The starting design was a nanobody (VHH) of 125 residues, modelled against a bacterial four helix bundle protein. It sat on a largely helical face of the target, touching it with all three CDR loops and a little of its framework.

Target sequence: MKEESIIQKKSFAFAIEIYHLSKQLVAKKQFSIADQILRSGTSIGANVEEGHGGHSLKEFSLRISTAYKEAGETRYWLKLLMATGSLSEDQAGKLRTLSLEP

Starting nanobody sequence: QVQLVESGGGSVQAGGSLRLSCAASGSTSNIFIMGWFRQAPGKEREGVAALIVFGDFTYYADSVKGRFTVSLDNAKNTVYLQMNSLKPEDTALYYCAAMEMGEDGSADFDEFDYWGQGTQVTVSA

Predicted starting complex, target first:
Amino acid sequence: MKEESIIQKKSFAFAIEIYHLSKQLVAKKQFSIADQILRSGTSIGANVEEGHGGHSLKEFSLRISTAYKEAGETRYWLKLLMATGSLSEDQAGKLRTLSLEP
Amino acid sequence: QVQLVESGGGSVQAGGSLRLSCAASGSTSNIFIMGWFRQAPGKEREGVAALIVFGDFTYYADSVKGRFTVSLDNAKNTVYLQMNSLKPEDTALYYCAAMEMGEDGSADFDEFDYWGQGTQVTVSA
């Protein structure tokens, strides 16, 4: 059995950090943004996994491209949280390290 | 403005190996996926292998898993297809293709943006 790719590992670790961030936001009663970032941030890894299991190059490219689209949306939410003081520099640094960005 | 040039095709007996190369030139900075397709006479073109330029994630068609390996040399903007344990069924015209990331990460991925001219691979029994 082949080991998971770096992208699979990073996207799953990213999802874990997004989950924790989402719980922080819920605790501060920021429900709408918590829901948005949880959906987009965890969809990255979900799409990576579906691309891994895809049965065609078309499915592979669609799923991976969708993962990067979700990463873009998540990056927008993270920028918003930084600008409004709802994201610590520590968490921002962690998330940047785990990002799928080149 | 991206040009793809394949090389490395040829004739080989079953069980043999070939290595295809695809050199990319031009405005390559936005290329997101590079891959290989093949088309045998009278058949539809099929995706063979692909990789994400920015990562280690790869795709292989079931018919080539364990036999073919796709790789990238970023310094040379060149993608390779190492084909081992070749079978007569692998005989086809092999194309290199590249896809750019769209403005919004577009879901319209029915067609790759750039295509090479193809290199013939012929595997005799």
């Amino acid at each position: 059995m082949k080991e998971e790719s770096i992208i699979q590992k990073k996207s799953f670790a990213f999802a874990i950090e997004i989950y924790h961030l989402s719980k922080q936001l819920v605790a501060k009663k920021q429900f709408s943004i918590a829901d948005q970032i949880l959906r987009s941030g965890t969809s990255i890894g979900a799409n990576v996994e579906e691309g891994h299991g895809g049965h065609s190059l078309k499915e592979f490219s669609l799923r991976i491209s969708t993962a990067y689209k979700e990463a873009g949306e998540t990056r927008y939410w993270l920028k918003l949280l930084m600008a409004t003081g709802s994201l610590s520099e520590d968490q921002a640094g962690k998330l940047r390290t785990l990002s799928l960005e080149p | 403005q991206v040009q793809l040039v394949e090389s490395g095709g040829g004739s080989v007996q079953a069980g043999g190996s070939l290595r295809l190369s695809c050199a990319a030139s031009g405005s390559t900075s936005n290329i997101f996926i590079m891959g290989w397709f093949r088309q045998a006479p009278g058949k539809e073109r099929e995706g063979v292998a692909a990789l994400i330029v920015f990562g280690d994630f790869t795709y292989y068609a079931d018919s080539v898993k364990g036999r073919f390996t796709v790789s990238l040399d970023n310094a040379k903007n060149t993608v390779y297809l190492q084909m081992n344990s070749l079978k007569p069924e692998d005989t086809a015209l092999y194309y290199c293709a590249a896809m750019e990331m769209g403005e919004d990460g577009s879901a319209d991925f029915d067609e790759f943006d750039y295509w090479g001219q193809g290199t013939q691979v012929t595997v005799s029994a």

Residues are numbered sequentially along each chain, not by an antibody scheme. In CDR2, Ile52, Phe57 and Tyr59 gathered around the target's Phe60, while Asp56 reached the target's N-terminal end. CDR1 laid Phe32 and Ile33 along the target helix between Ser61 and Tyr68. The framework's Phe37, with Ala50 and Phe112, enclosed the target's Leu57.

All structures and effects described here come from computation, and none was measured in an experiment. Each mutant was made from the best design so far and compared with it, and its changes were kept only if it ranked better.

The first mutant changed Phe54 to Arg in CDR2 and ranked about the same as the start. Both side chains lay against the target's Pro102. Arginine's long stem can stand in for part of a ring's surface, so this contact apparently did not require an aromatic residue.

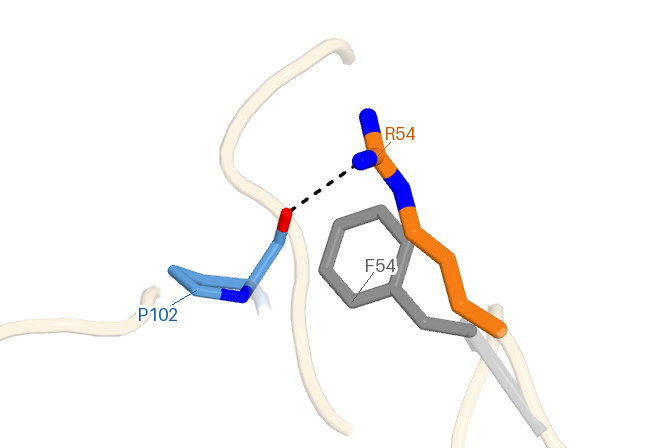
Phe54 to Arg beside the target's Pro102, with the old side chain in gray, the new one in orange and target residues in blue. Here and below, any dashes link polar atoms that lie close in one sampled model; the text goes by what most predictions agree on, which may be fewer bonds.

Changing Phe112 to Tyr in CDR3 left predicted binding essentially unchanged. The phenylalanine had rested on the target's Leu57, whereas the tyrosine met Ser61 and hydrogen-bonded to it. The polar gain may simply have offset the hydrophobic loss.

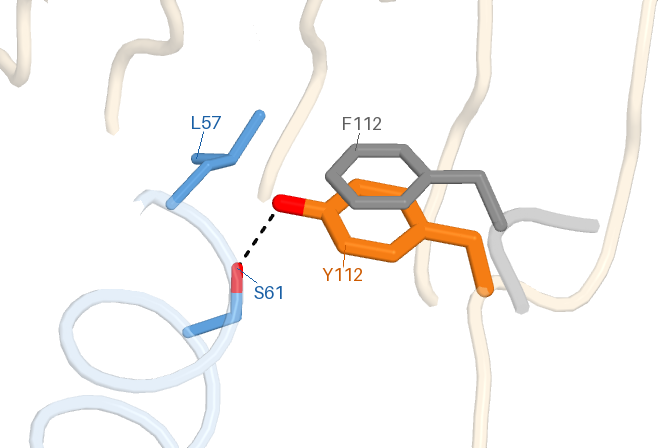
Phe112 to Tyr, with the target's Leu57 and Ser61.

A mutant combining Phe54 to Tyr and Thr58 to Leu ranked worse. Tyr54 still touched the target's Pro102, and position 58 only grazed the target's Phe60 before and after. Elsewhere, the binder's Phe112 lost contact with the target's Leu57. The contacts did not reveal which change was responsible.

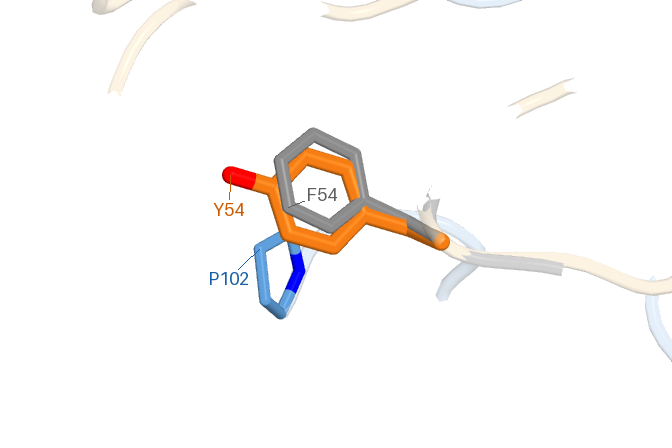
Phe54 to Tyr, with the target's Pro102.

With Ile52 to Tyr, the nanobody was a poorer predicted binder. Isoleucine had fitted against the target's Phe60 and Ile64. Tyrosine kept Ile64, reached Ile7 and hydrogen-bonded to the backbone of Leu100, but gave up Phe60. Although some neighbors gained contacts, the binder's Phe32 lost the target's Tyr68 and its Phe57 lost Gln8, suggesting that the large ring disturbed the surrounding fit.

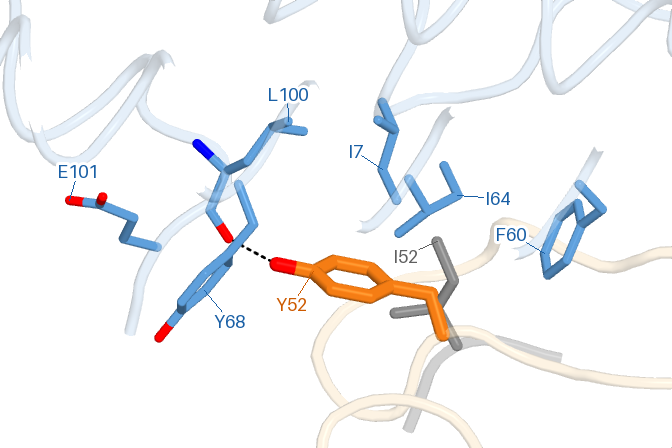
Ile52 to Tyr among the target's Ile7, Phe60, Ile64, Tyr68, Leu100 and Glu101.

Phe32 to Thr, in CDR1, was predicted to bind worse. The ring had covered the target's Ile64, Ser65 and Tyr68, while threonine touched only Tyr68. It was probably too short and polar for this patch, and new contacts from the binder's Ile33 and Met99 did not make up the difference.

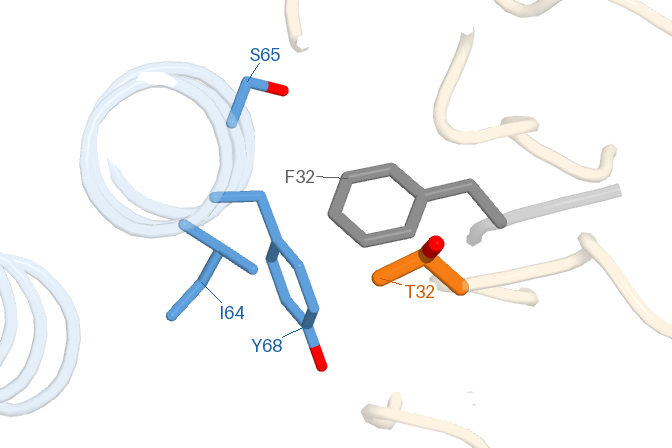
Phe32 to Thr, with the target's Ile64, Ser65 and Tyr68.

The mutant carrying Asp56 to Tyr ranked far worse, and no reliable binding position emerged for it. Aspartate had nestled against the target's Ser5 and Ile6 and hydrogen-bonded to the backbone of Ile6 and Ile7, where a helix begins. A small carboxylate suits the exposed amide groups at the start of a helix, and a bulky ring presumably could not fill that role.

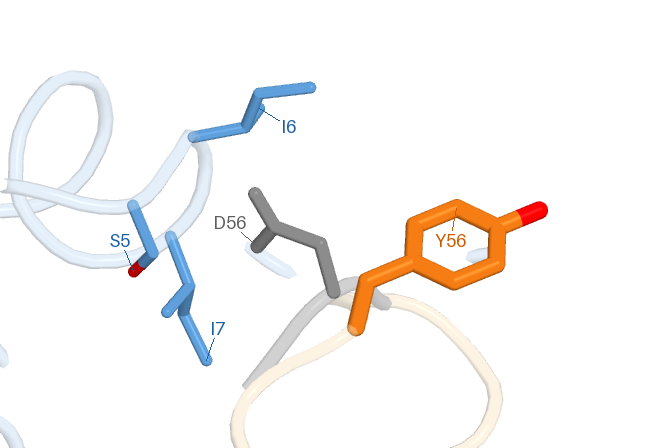
Asp56 to Tyr, with the target's Ser5, Ile6 and Ile7.

Ala107 to Lys and Phe109 to Leu, made together in CDR3, did not shift the ranking appreciably. Ala107 had brushed the target's Leu62, and lysine found no lasting partner. Leu109 kept the phenylalanine's contact with Leu62, added Ser65, Thr66 and Lys69, and formed a backbone hydrogen bond to Ser65. This wider footprint brought no predicted benefit.

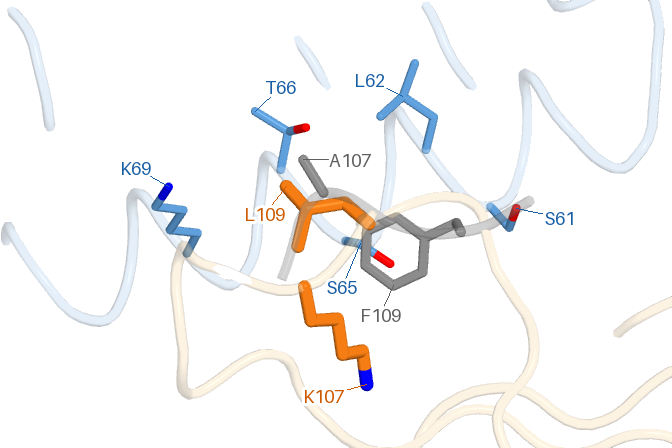
Phe109 to Leu and Ala107 to Lys, with the target's Ser61, Leu62, Ser65, Thr66 and Lys69.

The next mutant paired Phe57 to Leu with Gly102 to Pro and ranked better, becoming the best design so far. The binder's Phe57 had spread across the target's Ser5, Gln8, Val48, Gly51, His52, Phe60 and Ile64, of which leucine retained only His52, Phe60 and Ile64. In CDR3, proline settled on the target's Ser65, where glycine had made no stable contact. Proline may have stiffened the loop, or leucine may have eased crowding, but the two effects were not separated.

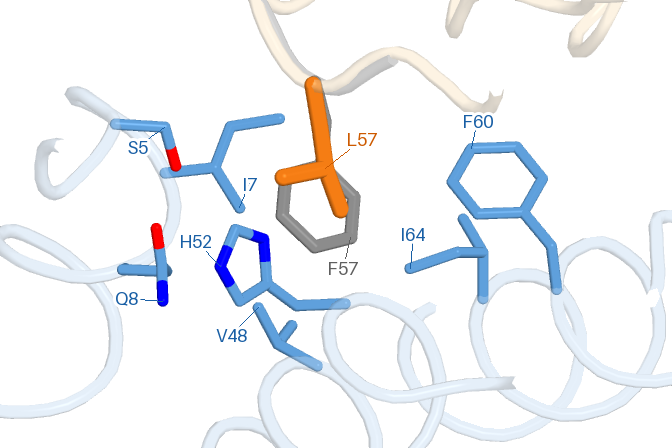
Phe57 to Leu, with the target's Ser5, Ile7, Gln8, Val48, His52, Phe60 and Ile64.

On that background, Phe32 to Leu gave a better predicted binder and was carried forward. Leucine touched the same target residues as the ring: Ile64, Ser65 and Tyr68. Meanwhile the binder's Pro102 gained the target's Tyr68 and Lys69, although its Leu57 lost Ile64 and its Phe109 stopped packing against Ser65. Leucine plausibly preserved the hydrophobic cover that threonine had lacked, while leaving more room for CDR3.

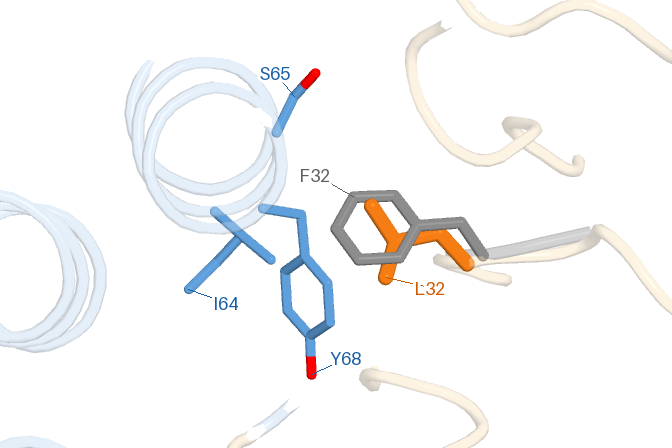
Phe32 to Leu, with the target's Ile64, Ser65 and Tyr68.

Tyr59 to Asn together with Ser106 to Asn was predicted to bind worse. Tyrosine had lain across the target's Ser56, Leu57 and Phe60 and hydrogen-bonded to the Leu57 backbone. Asn59 kept only Phe60 and bonded to the Gly54 backbone instead. In CDR3, Asn106 lost the serine's backbone hydrogen bond to the target's Lys69. The binder's Asp56 also lost its bond to Ile7, and its Phe112 left the target's Leu57. Either change could have contributed.

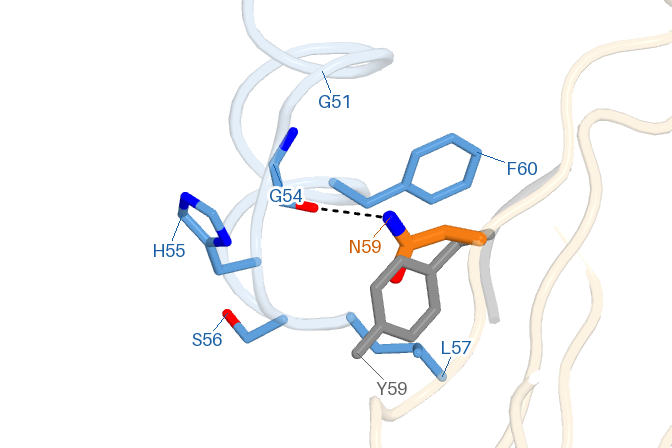
Tyr59 to Asn, with the target's Gly51, Gly54, His55, Ser56, Leu57 and Phe60.

A mutant with Ala107 to Leu and Phe112 to Tyr ranked level with the best design so far. Position 107 stayed clear of the target with either residue. Tyr112 again gave up the target's Leu57 and hydrogen-bonded to Ser61, repeating the earlier trade.

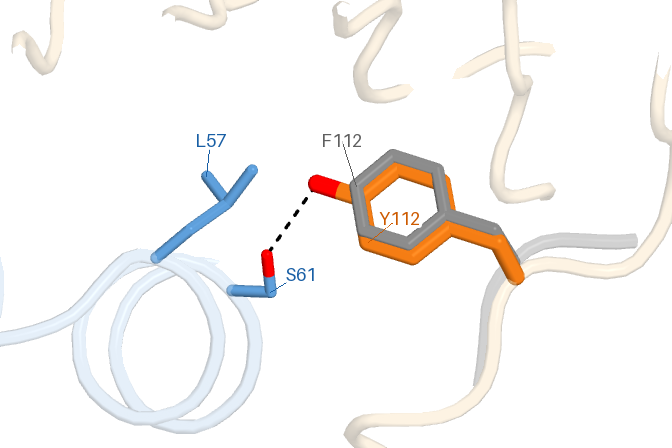
Phe112 to Tyr, shown with the target's Leu57 and Ser61.

Gly105 to Ser made no real difference to predicted binding. Neither residue held a consistent contact with the target, so this part of CDR3 probably faced solvent.

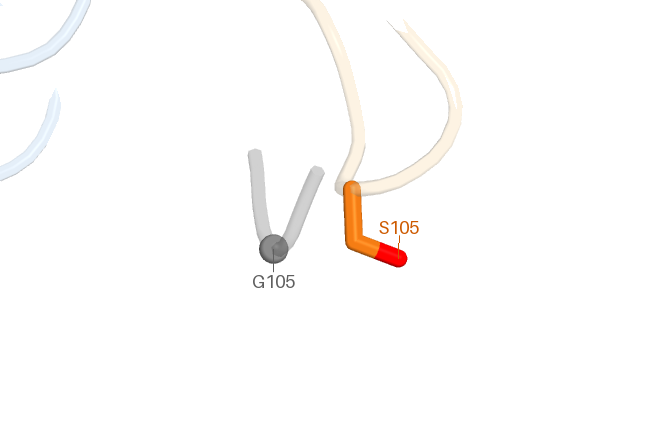
Gly105 to Ser, with no target residue near enough to be drawn.

Combining Phe109 to Leu with Asp110 to Gly produced a mutant that was predicted to bind better, and it became the best design so far. Phe109 had offered a backbone hydrogen bond to the target's Ser65, whereas leucine leaned on Ser65 and Lys69. Asp110 had touched the target's Leu62 and formed a salt bridge with Lys58. Glycine gave these up, but its backbone hydrogen-bonded to Ser61 and Ser65, and the binder's Met99 moved from Ser61 to Ser65. Removing a side chain may have let the loop lie closer to the helix. Leu109 had brought no gain in a different setting, but glycine was never tested alone, so the credit belonged to the pair.

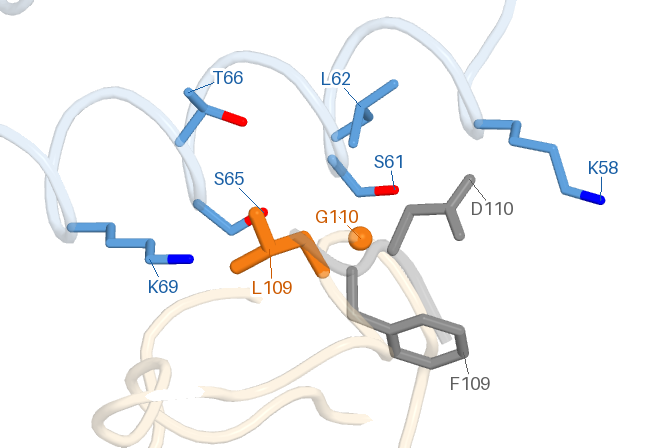
Phe109 to Leu and Asp110 to Gly, with the target's Lys58, Ser61, Leu62, Ser65, Thr66 and Lys69.

Ile52 to Leu ranked neither better nor worse. Isoleucine by then touched the target's Ile7, Phe60 and Ile64. Leucine kept Ile7 and exchanged the others for Tyr68, while the binder's Leu57 also reached Ile7. An aliphatic residue of the same size seemed to be absorbed by local repacking.

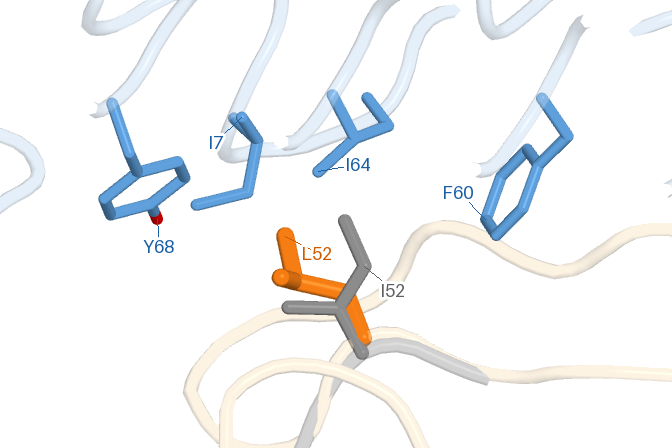
Ile52 to Leu, with the target's Ile7, Phe60, Ile64 and Tyr68.

The mutant with Met101 to Arg and Asp104 to Tyr was a comparable predicted binder. Methionine had rested on the target's Tyr68 and Pro102, while arginine only skimmed that proline. Position 104 had no regular partner in either form. The binder's Leu109 picked up the target's Leu62 and Thr66, which may have compensated.

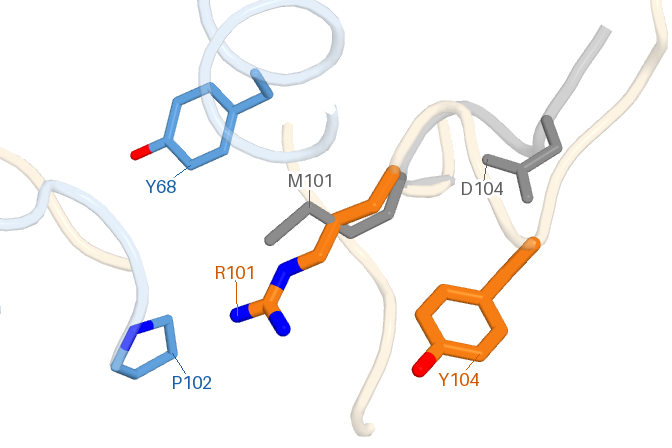
Met101 to Arg and Asp104 to Tyr, with the target's Tyr68 and Pro102.

After Ile52 to Val, the ranking was much the same. Valine preserved the contacts with the target's Ile7, Phe60 and Ile64, and the binder's Leu57 regained Ile64. The site thus seemed to tolerate a smaller aliphatic residue more readily than it had a large ring.

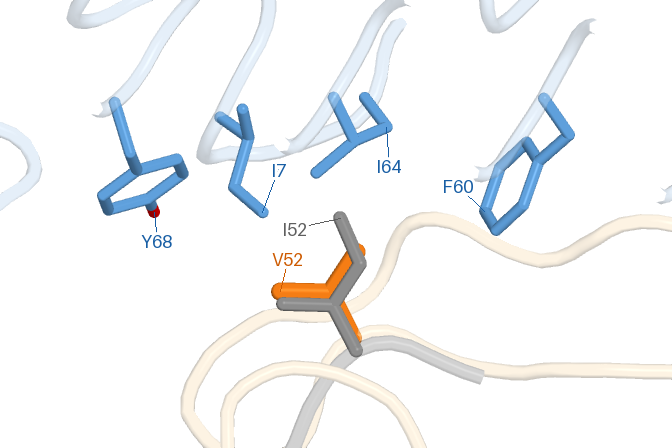
Ile52 to Val, with the target's Ile7, Phe60, Ile64 and Tyr68.

Met99 to Leu plus Met101 to Arg was predicted to bind about as well as the best design so far. Met99 had pressed on the target's Ser65, whereas leucine came only lightly against Ser61 and Ser65. Arg101 traded methionine's hold on the target's Tyr68 and Pro102 for glancing contact with Glu101 and Pro102. Neither methionine appeared essential.

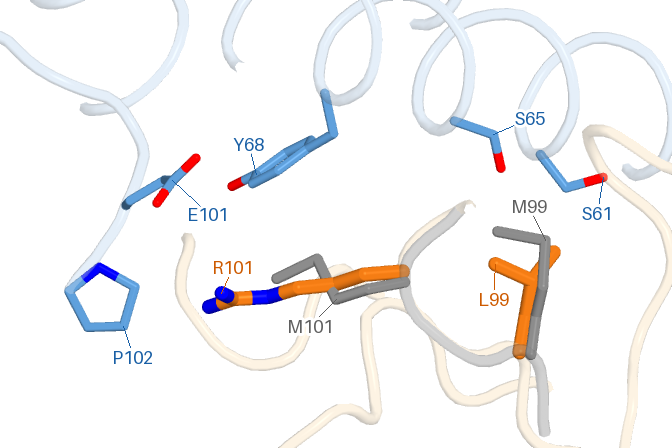
Met101 to Arg and Met99 to Leu, with the target's Ser61, Ser65, Tyr68, Glu101 and Pro102.

Asp56 to Trp with Tyr59 to Leu ranked far worse, and the model could not place this mutant on the target with any certainty. The changes removed the groups that had hydrogen-bonded to the target's backbone, at Ile6 and Ile7 for aspartate and at Leu57 for tyrosine. The earlier result with Tyr56 suggested that tryptophan alone might have been enough, though Leu59 could have added to the damage.

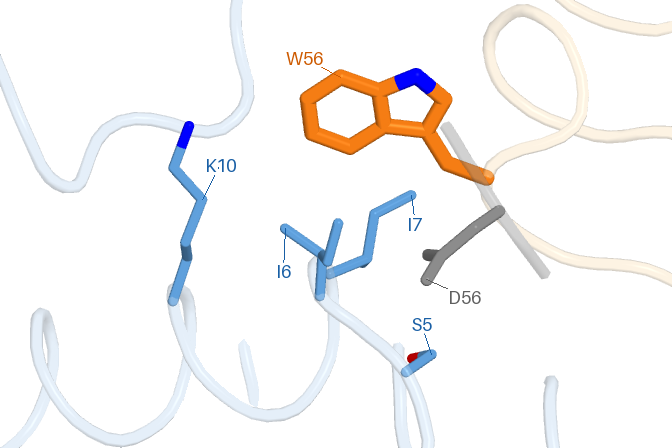
Asp56 to Trp, laid onto the earlier design's pose, with the target's Ser5, Ile6, Ile7 and Lys10.

The best design overall carried Phe32 to Leu, Phe57 to Leu, Gly102 to Pro, Phe109 to Leu and Asp110 to Gly. It ranked far better than the start, and its interface was predicted with confidence.

Final nanobody sequence: QVQLVESGGGSVQAGGSLRLSCAASGSTSNILIMGWFRQAPGKEREGVAALIVFGDLTYYADSVKGRFTVSLDNAKNTVYLQMNSLKPEDTALYYCAAMEMPEDGSADLGEFDYWGQGTQVTVSA

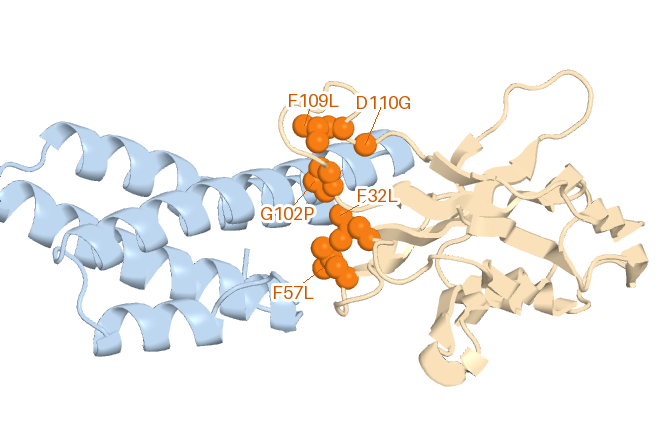
The whole final complex, with the target in pale blue, the binder in pale orange and side chains that differ from the start as orange spheres.

For this target, the predictions favored a binder that covers the hydrophobic strip of Leu57, Phe60, Ile64 and Tyr68 and hydrogen-bonds to the backbone beside it. The clearest requirement was at binder position 56, where aspartate engaged the start of a target helix and both mutants with a large aromatic residue fared far worse. Tyr59, which combined packing with a backbone bond, also looked worth keeping, although it was only changed alongside other residues. The binder's Ile33, Phe37 and Ala50 contributed packing throughout but were never varied.

Along the strip, the predictions preferred moderate aliphatic side chains: leucine at binder position 32, and isoleucine, leucine or valine at 52. Leu57 with Pro102, and Leu109 with Gly110, were favored as pairs, the latter bringing the CDR3 backbone against the target's Ser61 and Ser65. Position 112 accepted phenylalanine or tyrosine, 54 accepted arginine, and 99, 101, 104, 105 and 107 tolerated the changes tried. The predictions argued against bulky rings at 52 and 56, against a small polar residue at 32, and against assuming that a wider spread of contacts makes a better design.